The starting design was an antibody Fv, modelled against a helical surface and adjoining loop of a STAS domain-containing protein from Pseudoalteromonas. Every structure and outcome here came from computation, with no experimental measurement.

Target: MFAAHGKWQINIAPPVIFVNLIGAFNREGVRAFEQQAVTEVSSFPAGSLQRVVINLAQCELATSDSMEALQNYFSAVASRGYQEIDFIGVNALSRQLLTRLWQDQPVKVLFYLDADAYLIQHPHYRDAAPWLRVSTNQ

Starting design: VH: EVQLQQSGTVLARPGTSVKMSCKASGYTFTSHAIHWVKQRPGQGLEWIGSIIPGNGKTNYKQKFKGKAKLTAVTSASTAYMEVNSLTNEDSAVYYCTRAAFGIGLDYWGQGTLVTVSA VL: DIQMTQTTSSLSASLGDRVTIGCRASQDLLGFLNWYQQKPDGAVRLLIYYASKLFSGVPSRFSGSGSGTHFSLTISNLEQEDIGTYFCHQYLQNPYTFGSGTKLEIK

Backbone model:
Amino acid sequence: MFAAHGKWQINIAPPVIFVNLIGAFNREGVRAFEQQAVTEVSSFPAGSLQRVVINLAQCELATSDSMEALQNYFSAVASRGYQEIDFIGVNALSRQLLTRLWQDQPVKVLFYLDADAYLIQHPHYRDAAPWLRVSTNQ
Amino acid sequence: EVQLQQSGTVLARPGTSVKMSCKASGYTFTSHAIHWVKQRPGQGLEWIGSIIPGNGKTNYKQKFKGKAKLTAVTSASTAYMEVNSLTNEDSAVYYCTRAAFGIGLDYWGQGTLVTVSA
Amino acid sequence: DIQMTQTTSSLSASLGDRVTIGCRASQDLLGFLNWYQQKPDGAVRLLIYYASKLFSGVPSRFSGSGSGTHFSLTISNLEQEDIGTYFCHQYLQNPYTFGSGTKLEIK
């Protein structure tokens, strides 16, 4: 049994779920994250959550270990019937991988450079999660 | 069990059209894209395009734009491909196949043989 | 378009043999490479996905390896039922493309 790797923050401001994924994930880490996500989502009416915003700025997604571990989470998100998935802070390699994974899915997928770019388009969500307010210096 | 059942052999004349079917079972039809692949006799496999039944979005290989038309009827769990303006070059076996997240094309139909002759 | 090359068009081997089939891509596939078997009757099935992952229900004598632009399918302990044509396939970008196939025959 391996210790869970990876860190996360989950904040829900209906109709949006805000997810911040941090570091490198293993299978145990994704399982722990998913259990918490299911618990928080289950308190909301069916169909009331329509968009997922996933911040990957601090996530090592492009490593084979993290991509493999997170595939199950991404597959689950793809099957939930969301109207839109927004990715924040992806580099070119991660964007290529995510574009490939999602190309056969009916959900709309958008990419934002960082939280500031997201908030330019969605200023009313500034206080929806702590990491949205953090200045991106460097 | 995932199954893709394709319609039967077609004998067609040049200049006509053919519409073939791919009936899906064993999974939620709207949750997976259907792709179509052509194989001429003694040849390899050539991708034609795809349809996402959940929203109707299609993608085509450039040479098949305007030549093939992909549709889906979700109430019948069936995808269709129509190939128009048939020539001898369209004589082939046509496969439908399902796309799965992260896996690619996982389950294949048995193929539909189309023969075009004068 | 991404070109997929299988230089060996046919291969003859004996029961119990270990055979390896190669595939090259014209650019890095980032692991988006599958292997398919086409039986003589035309039936197609997925063997290996994401370069090295064994698909459900496929015997463990099939294995995939490689990365980047070079990939291999290995069949250990060859059985009569393994007769057919083997295709590599890239699903990194449209249009999806396939190798020309390697026909496997049993002596």

Numbering runs sequentially along each chain. HC and LC mark the binder's heavy and light chains, and residues without either label belong to the target.

HC F101, in CDR-H3, lay against F74, S75, A78, L101, W102 and Q105. HC A33, HC A99 and HC I52 surrounded the loop residue D104, which hydrogen-bonded to HC H35. LC L30 and LC F32 covered the helix carrying L93 and L97, while LC Y91 and LC Y96 hydrogen-bonded to R100. This was the first incumbent, the best so far, against which a new design was judged.

The first design changed N to L at HC position 55, F to L at HC position 101 and Y to K at LC position 91. The predicted effect was strongly negative. No reliable pose emerged, so the cause was unclear, although both a well-packed ring and a residue bonded to R100 had been replaced.

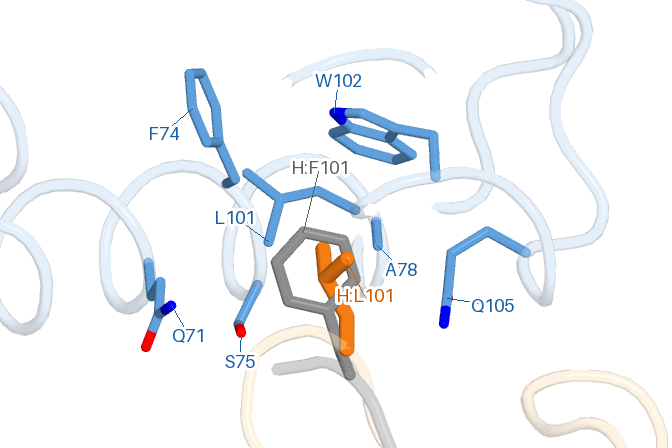
F to L at HC position 101 beside F74, L101 and W102, with the old side chain gray, the new orange and target residues blue. Here and below, any dashes link polar atoms that lie close in one sampled model; the description keeps to bonds found in a majority of the models.

Next came L to P at LC position 30 and K to T at LC position 53, with a large negative predicted effect. The leucine had covered L93 and L97, while the lysine only grazed E68. Proline may have distorted CDR-L1, but there was no dependable pose to confirm it.

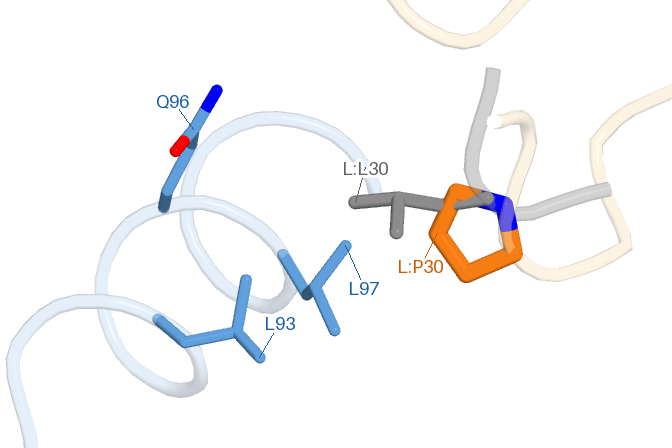
L to P at LC position 30, near L93, Q96 and L97.

For F to I at HC position 101 with L to F at LC position 92, the predicted effect was sharply negative. Both sites stayed hydrophobic, one at the center of the interface and one skimming Q96 and R100, yet the complex could not be placed confidently.

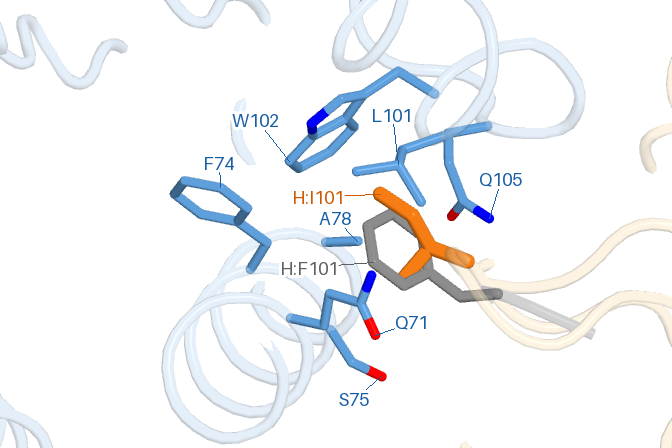
F to I at HC position 101, near F74, L101 and W102.

Another design combined N to K at HC position 55, Y to I at LC position 50 and K to N at LC position 53. Its predicted effect was heavily negative. The original residues had only brushed P106, M67 and E68, respectively, which did little to explain the lack of a credible pose.

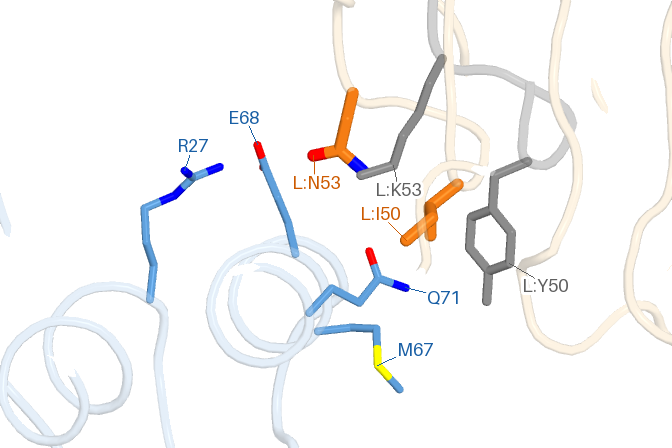
Y to I at LC position 50 and K to N at LC position 53, near M67 and E68.

With A to K at HC position 33, G to Y at HC position 104 and L to W at LC position 92, the predicted effect was negative by a wide margin. The pose was uncertain. All three added bulk, and a lysine, despite its complementary charge, may not have fitted where alanine met D104.

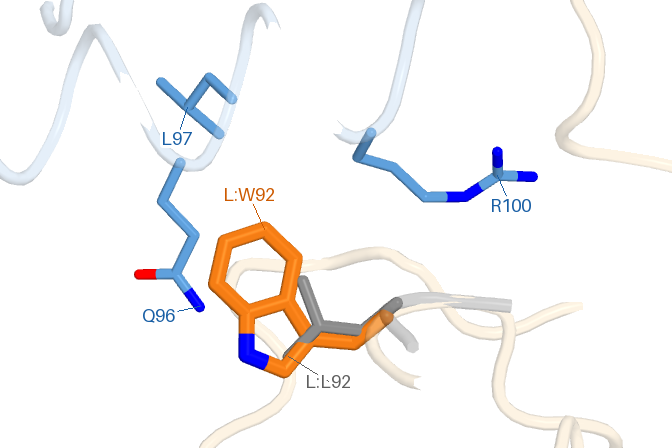
L to W at LC position 92, laid onto the incumbent's pose near Q96 and R100.

Then S to L at HC position 31 joined F to I at HC position 101 and L to F at LC position 92. The predicted effect was positive, and this became the incumbent. Where serine had grazed Q105, HC L31 packed against S79. HC I101 kept most of the ring's contacts, and LC F92 lay against Q96 and R100, bonding to the latter through its backbone. LC Y91 and LC Y96 traded R100 for Q103, with the latter also reaching D104. Only HC L31 distinguished this from the third design, so it made the difference in this background, perhaps by anchoring the interface's edge.

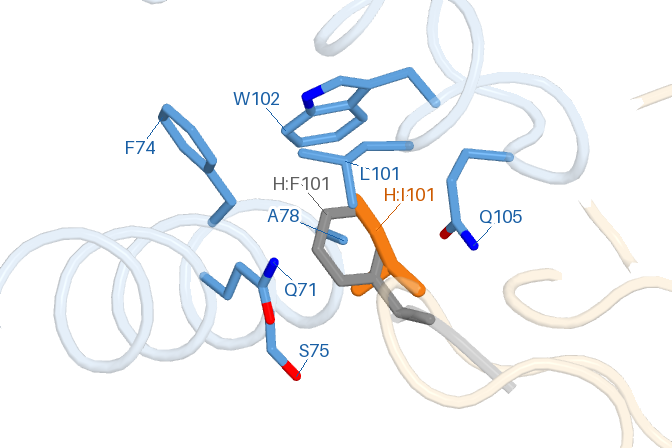
F to I at HC position 101, beside F74, S75 and W102.

The following design carried G to D at HC position 54, F to P at LC position 92 and Y to L at LC position 96. Its predicted effect was negative. The binder shifted pose: HC D54, formerly a glycine near P106, formed a salt bridge with R100, while LC P92 and LC L96 met A92 and L93. These contacts apparently did not make up for CDR-L3 leaving R100, Q103 and D104.

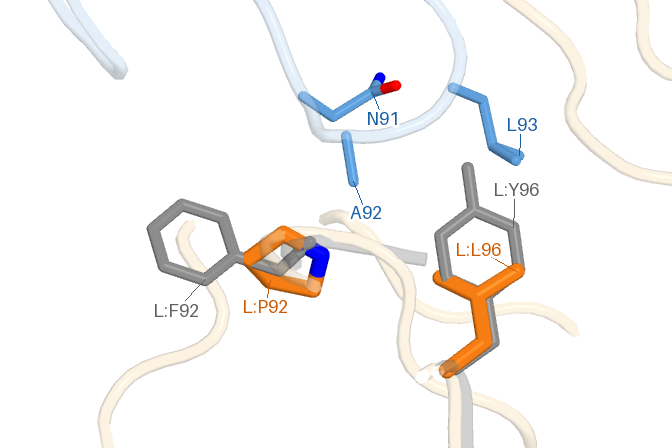
F to P at LC position 92 and Y to L at LC position 96, near A92 and L93, with the old binder laid onto the new pose.

Three HC replacements, I to L at position 52, N to A at position 55 and I to V at position 101, had a strongly negative predicted effect. No convincing pose remained. HC I52 had lined the loop from D104 to P106, and HC N55 had bonded to the backbone of P106. Removing that amide while reshaping and trimming the packing residues may have loosened the fit.

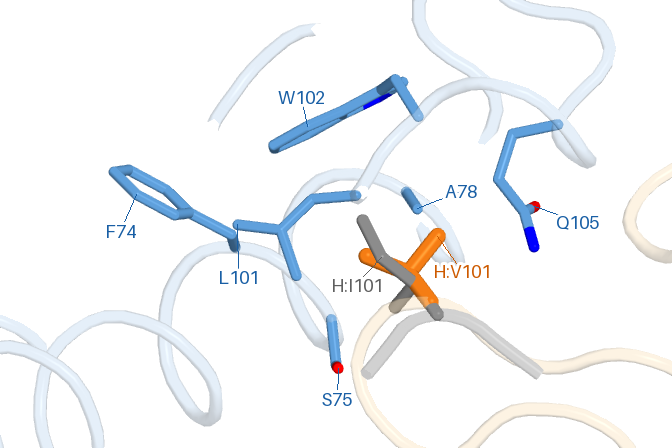
I to V at HC position 101, near F74, L101 and W102.

When A to V at HC position 99 accompanied F to H at LC position 92, the predicted effect was large and negative. Valine could have crowded D104, and histidine offered Q96 and R100 a smaller, more polar ring. Without a trustworthy pose, both explanations stayed tentative.

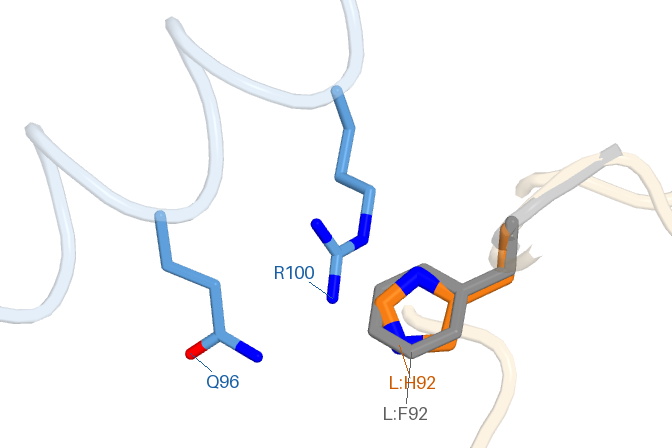
F to H at LC position 92, laid onto the incumbent's pose near Q96 and R100.

In the LC, F to Y at position 32, Y to E at position 91 and Y to R at position 96 gave a negative predicted effect. These positions left the stretch from L97 to D104 for a different patch, S43 to G47, where the hydrogen bonds went to the target's backbone. Losing the packing of LC F32 on L97 and L101 may have contributed.

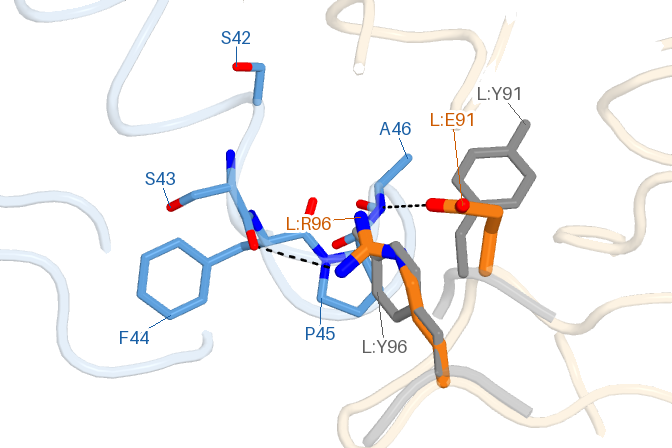
Y to R at LC position 96 and Y to E at LC position 91, near S43 to A46, with the old binder laid onto the new pose.

For A to S at HC position 99 with Y to R at LC position 96, the predicted effect was positive, making a new incumbent. Serine kept alanine's packing on D104 and added a hydrogen bond. Arginine exchanged tyrosine's bonds to Q103 and D104 for a salt bridge with D104. Both plausibly suited an enclosed carboxylate, though their contributions were not separated.

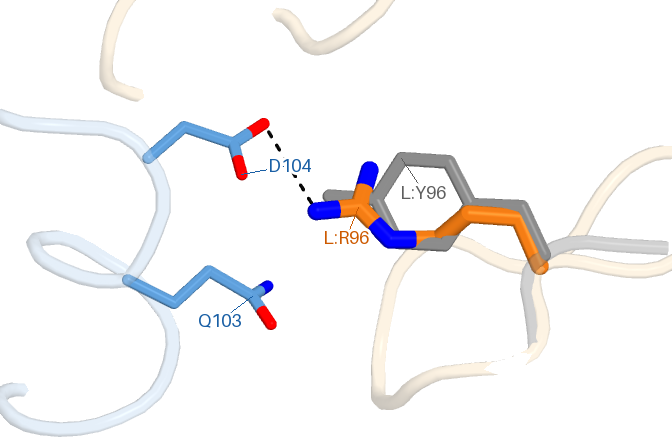
Y to R at LC position 96, beside Q103 and D104.

Changing Y to E at LC position 91 and F to L at LC position 92 had a severely negative predicted effect, and left the pose unresolved. These residues had bonded to Q103 and R100 through their backbones. Their rings may have supported that loop shape, and glutamate may also have been unwelcome near D104.

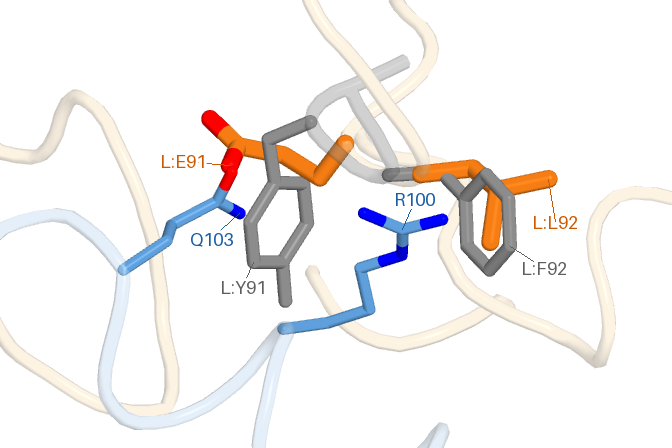
Y to E at LC position 91 and F to L at LC position 92, laid onto the incumbent's pose near R100 and Q103.

A design with G to F at HC position 102, K to N at LC position 53 and Y to P at LC position 91 had an essentially neutral predicted effect, so the incumbent stayed. Glycine had hardly reached Q71 and L101, whereas HC F102 packed on both, plus M67 and E68. LC N53 hydrogen-bonded to E68, where lysine had packed, and LC P91 retained the backbone bond to Q103. LC F92 and LC Q93 gained hydrogen bonds, but LC F32 lost R100. Gains and losses may have cancelled.

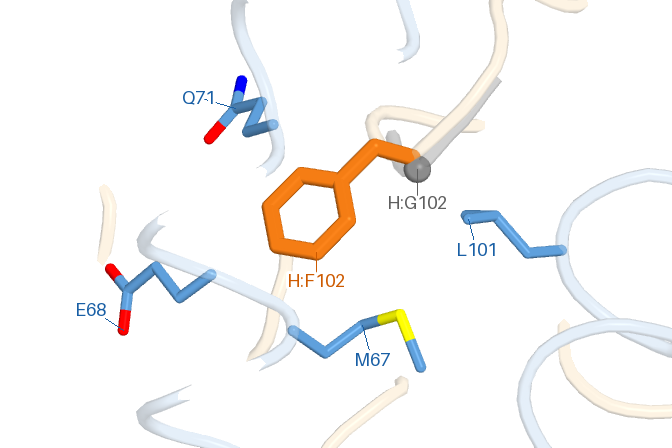
G to F at HC position 102, beside M67, E68, Q71 and L101.

Back in the HC, T to D at position 30, L to N at position 31 and I to D at position 101 produced a strongly negative predicted effect. No pose was well supported. The threonine had been marginal, but the leucine's packing on S79 was given up, and a charge among F74, L101 and W102 was probably costly.

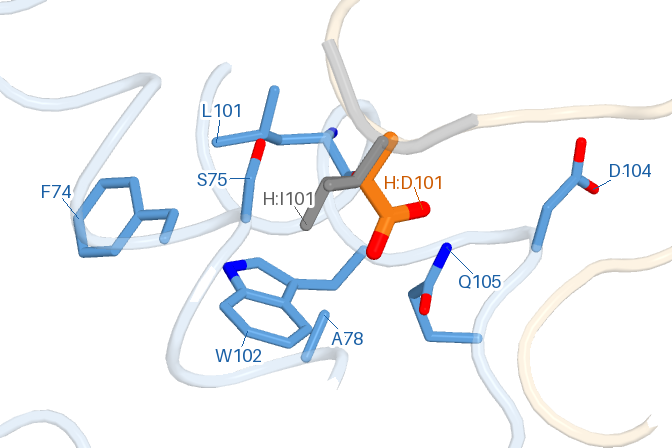
I to D at HC position 101, laid onto the incumbent's pose near F74, L101 and W102.

The predicted effect of T to L at HC position 30, G to N at HC position 102 and R to Y at LC position 96 was negative. HC L30, like threonine, only brushed P106. HC N102 added packing and hydrogen bonds to S75 and the backbone of Q71, but LC Y96 replaced the D104 salt bridge with hydrogen bonds. The lost charge pairing was a plausible cause.

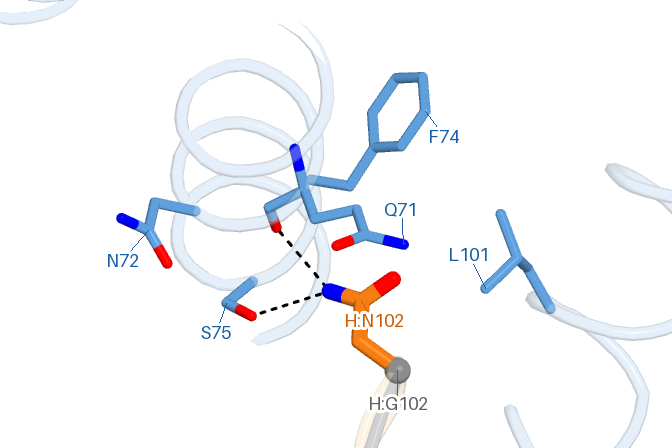
G to N at HC position 102, beside Q71, S75 and L101.

With T to I at HC position 58, G to F at HC position 102 and L to Y at LC position 30, the predicted effect was positive, and the incumbent changed. HC position 58 made no steady contact before or after. HC F102 again filled the space beside M67, E68, Q71 and L101. LC Y30 kept L93 and L97 but released Q96, which LC F92 picked up. The added aromatic packing probably helped, although no replacement was tested alone.

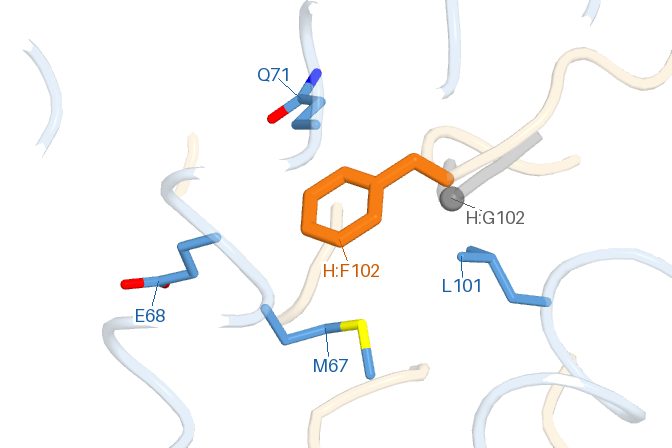
G to F at HC position 102, near M67, Q71 and L101.

That design was the best overall, with a confidently modelled interface and a large positive predicted effect relative to the start.

Final design: VH: EVQLQQSGTVLARPGTSVKMSCKASGYTFTLHAIHWVKQRPGQGLEWIGSIIPGNGKINYKQKFKGKAKLTAVTSASTAYMEVNSLTNEDSAVYYCTRSAIFIGLDYWGQGTLVTVSA VL: DIQMTQTTSSLSASLGDRVTIGCRASQDLYGFLNWYQQKPDGAVRLLIYYASKLFSGVPSRFSGSGSGTHFSLTISNLEQEDIGTYFCHQYFQNPRTFGSGTKLEIK

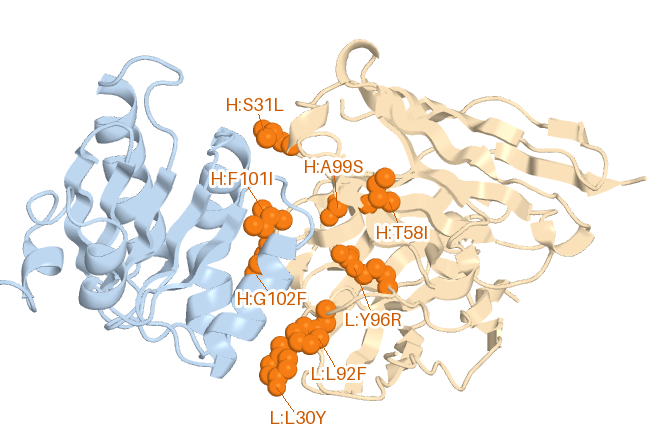
The final complex, with the target pale blue, the binder pale orange and side chains that differ from the start as orange spheres.

For this target, the predictions favored hydrophobic packing on the helices: leucine at HC position 31 against S79, isoleucine at HC position 101 against F74, L101 and W102, and aromatic rings at HC position 102 and LC positions 30, 32 and 92. Around D104 they favored hydrogen-bond donors and positive charge, supplied by HC H35, HC S99 and LC R96. HC I52 and HC N55 held the neighboring loop, and the CDR-L3 backbone engaged R100 and Q103.

The predictions disfavored designs with bulkier side chains at HC positions 33 or 99, acidic residues at HC position 101 or LC position 91, or proline at LC positions 30 or 92. Those warnings came from combined replacements, and the same replacement could fare differently with different partners.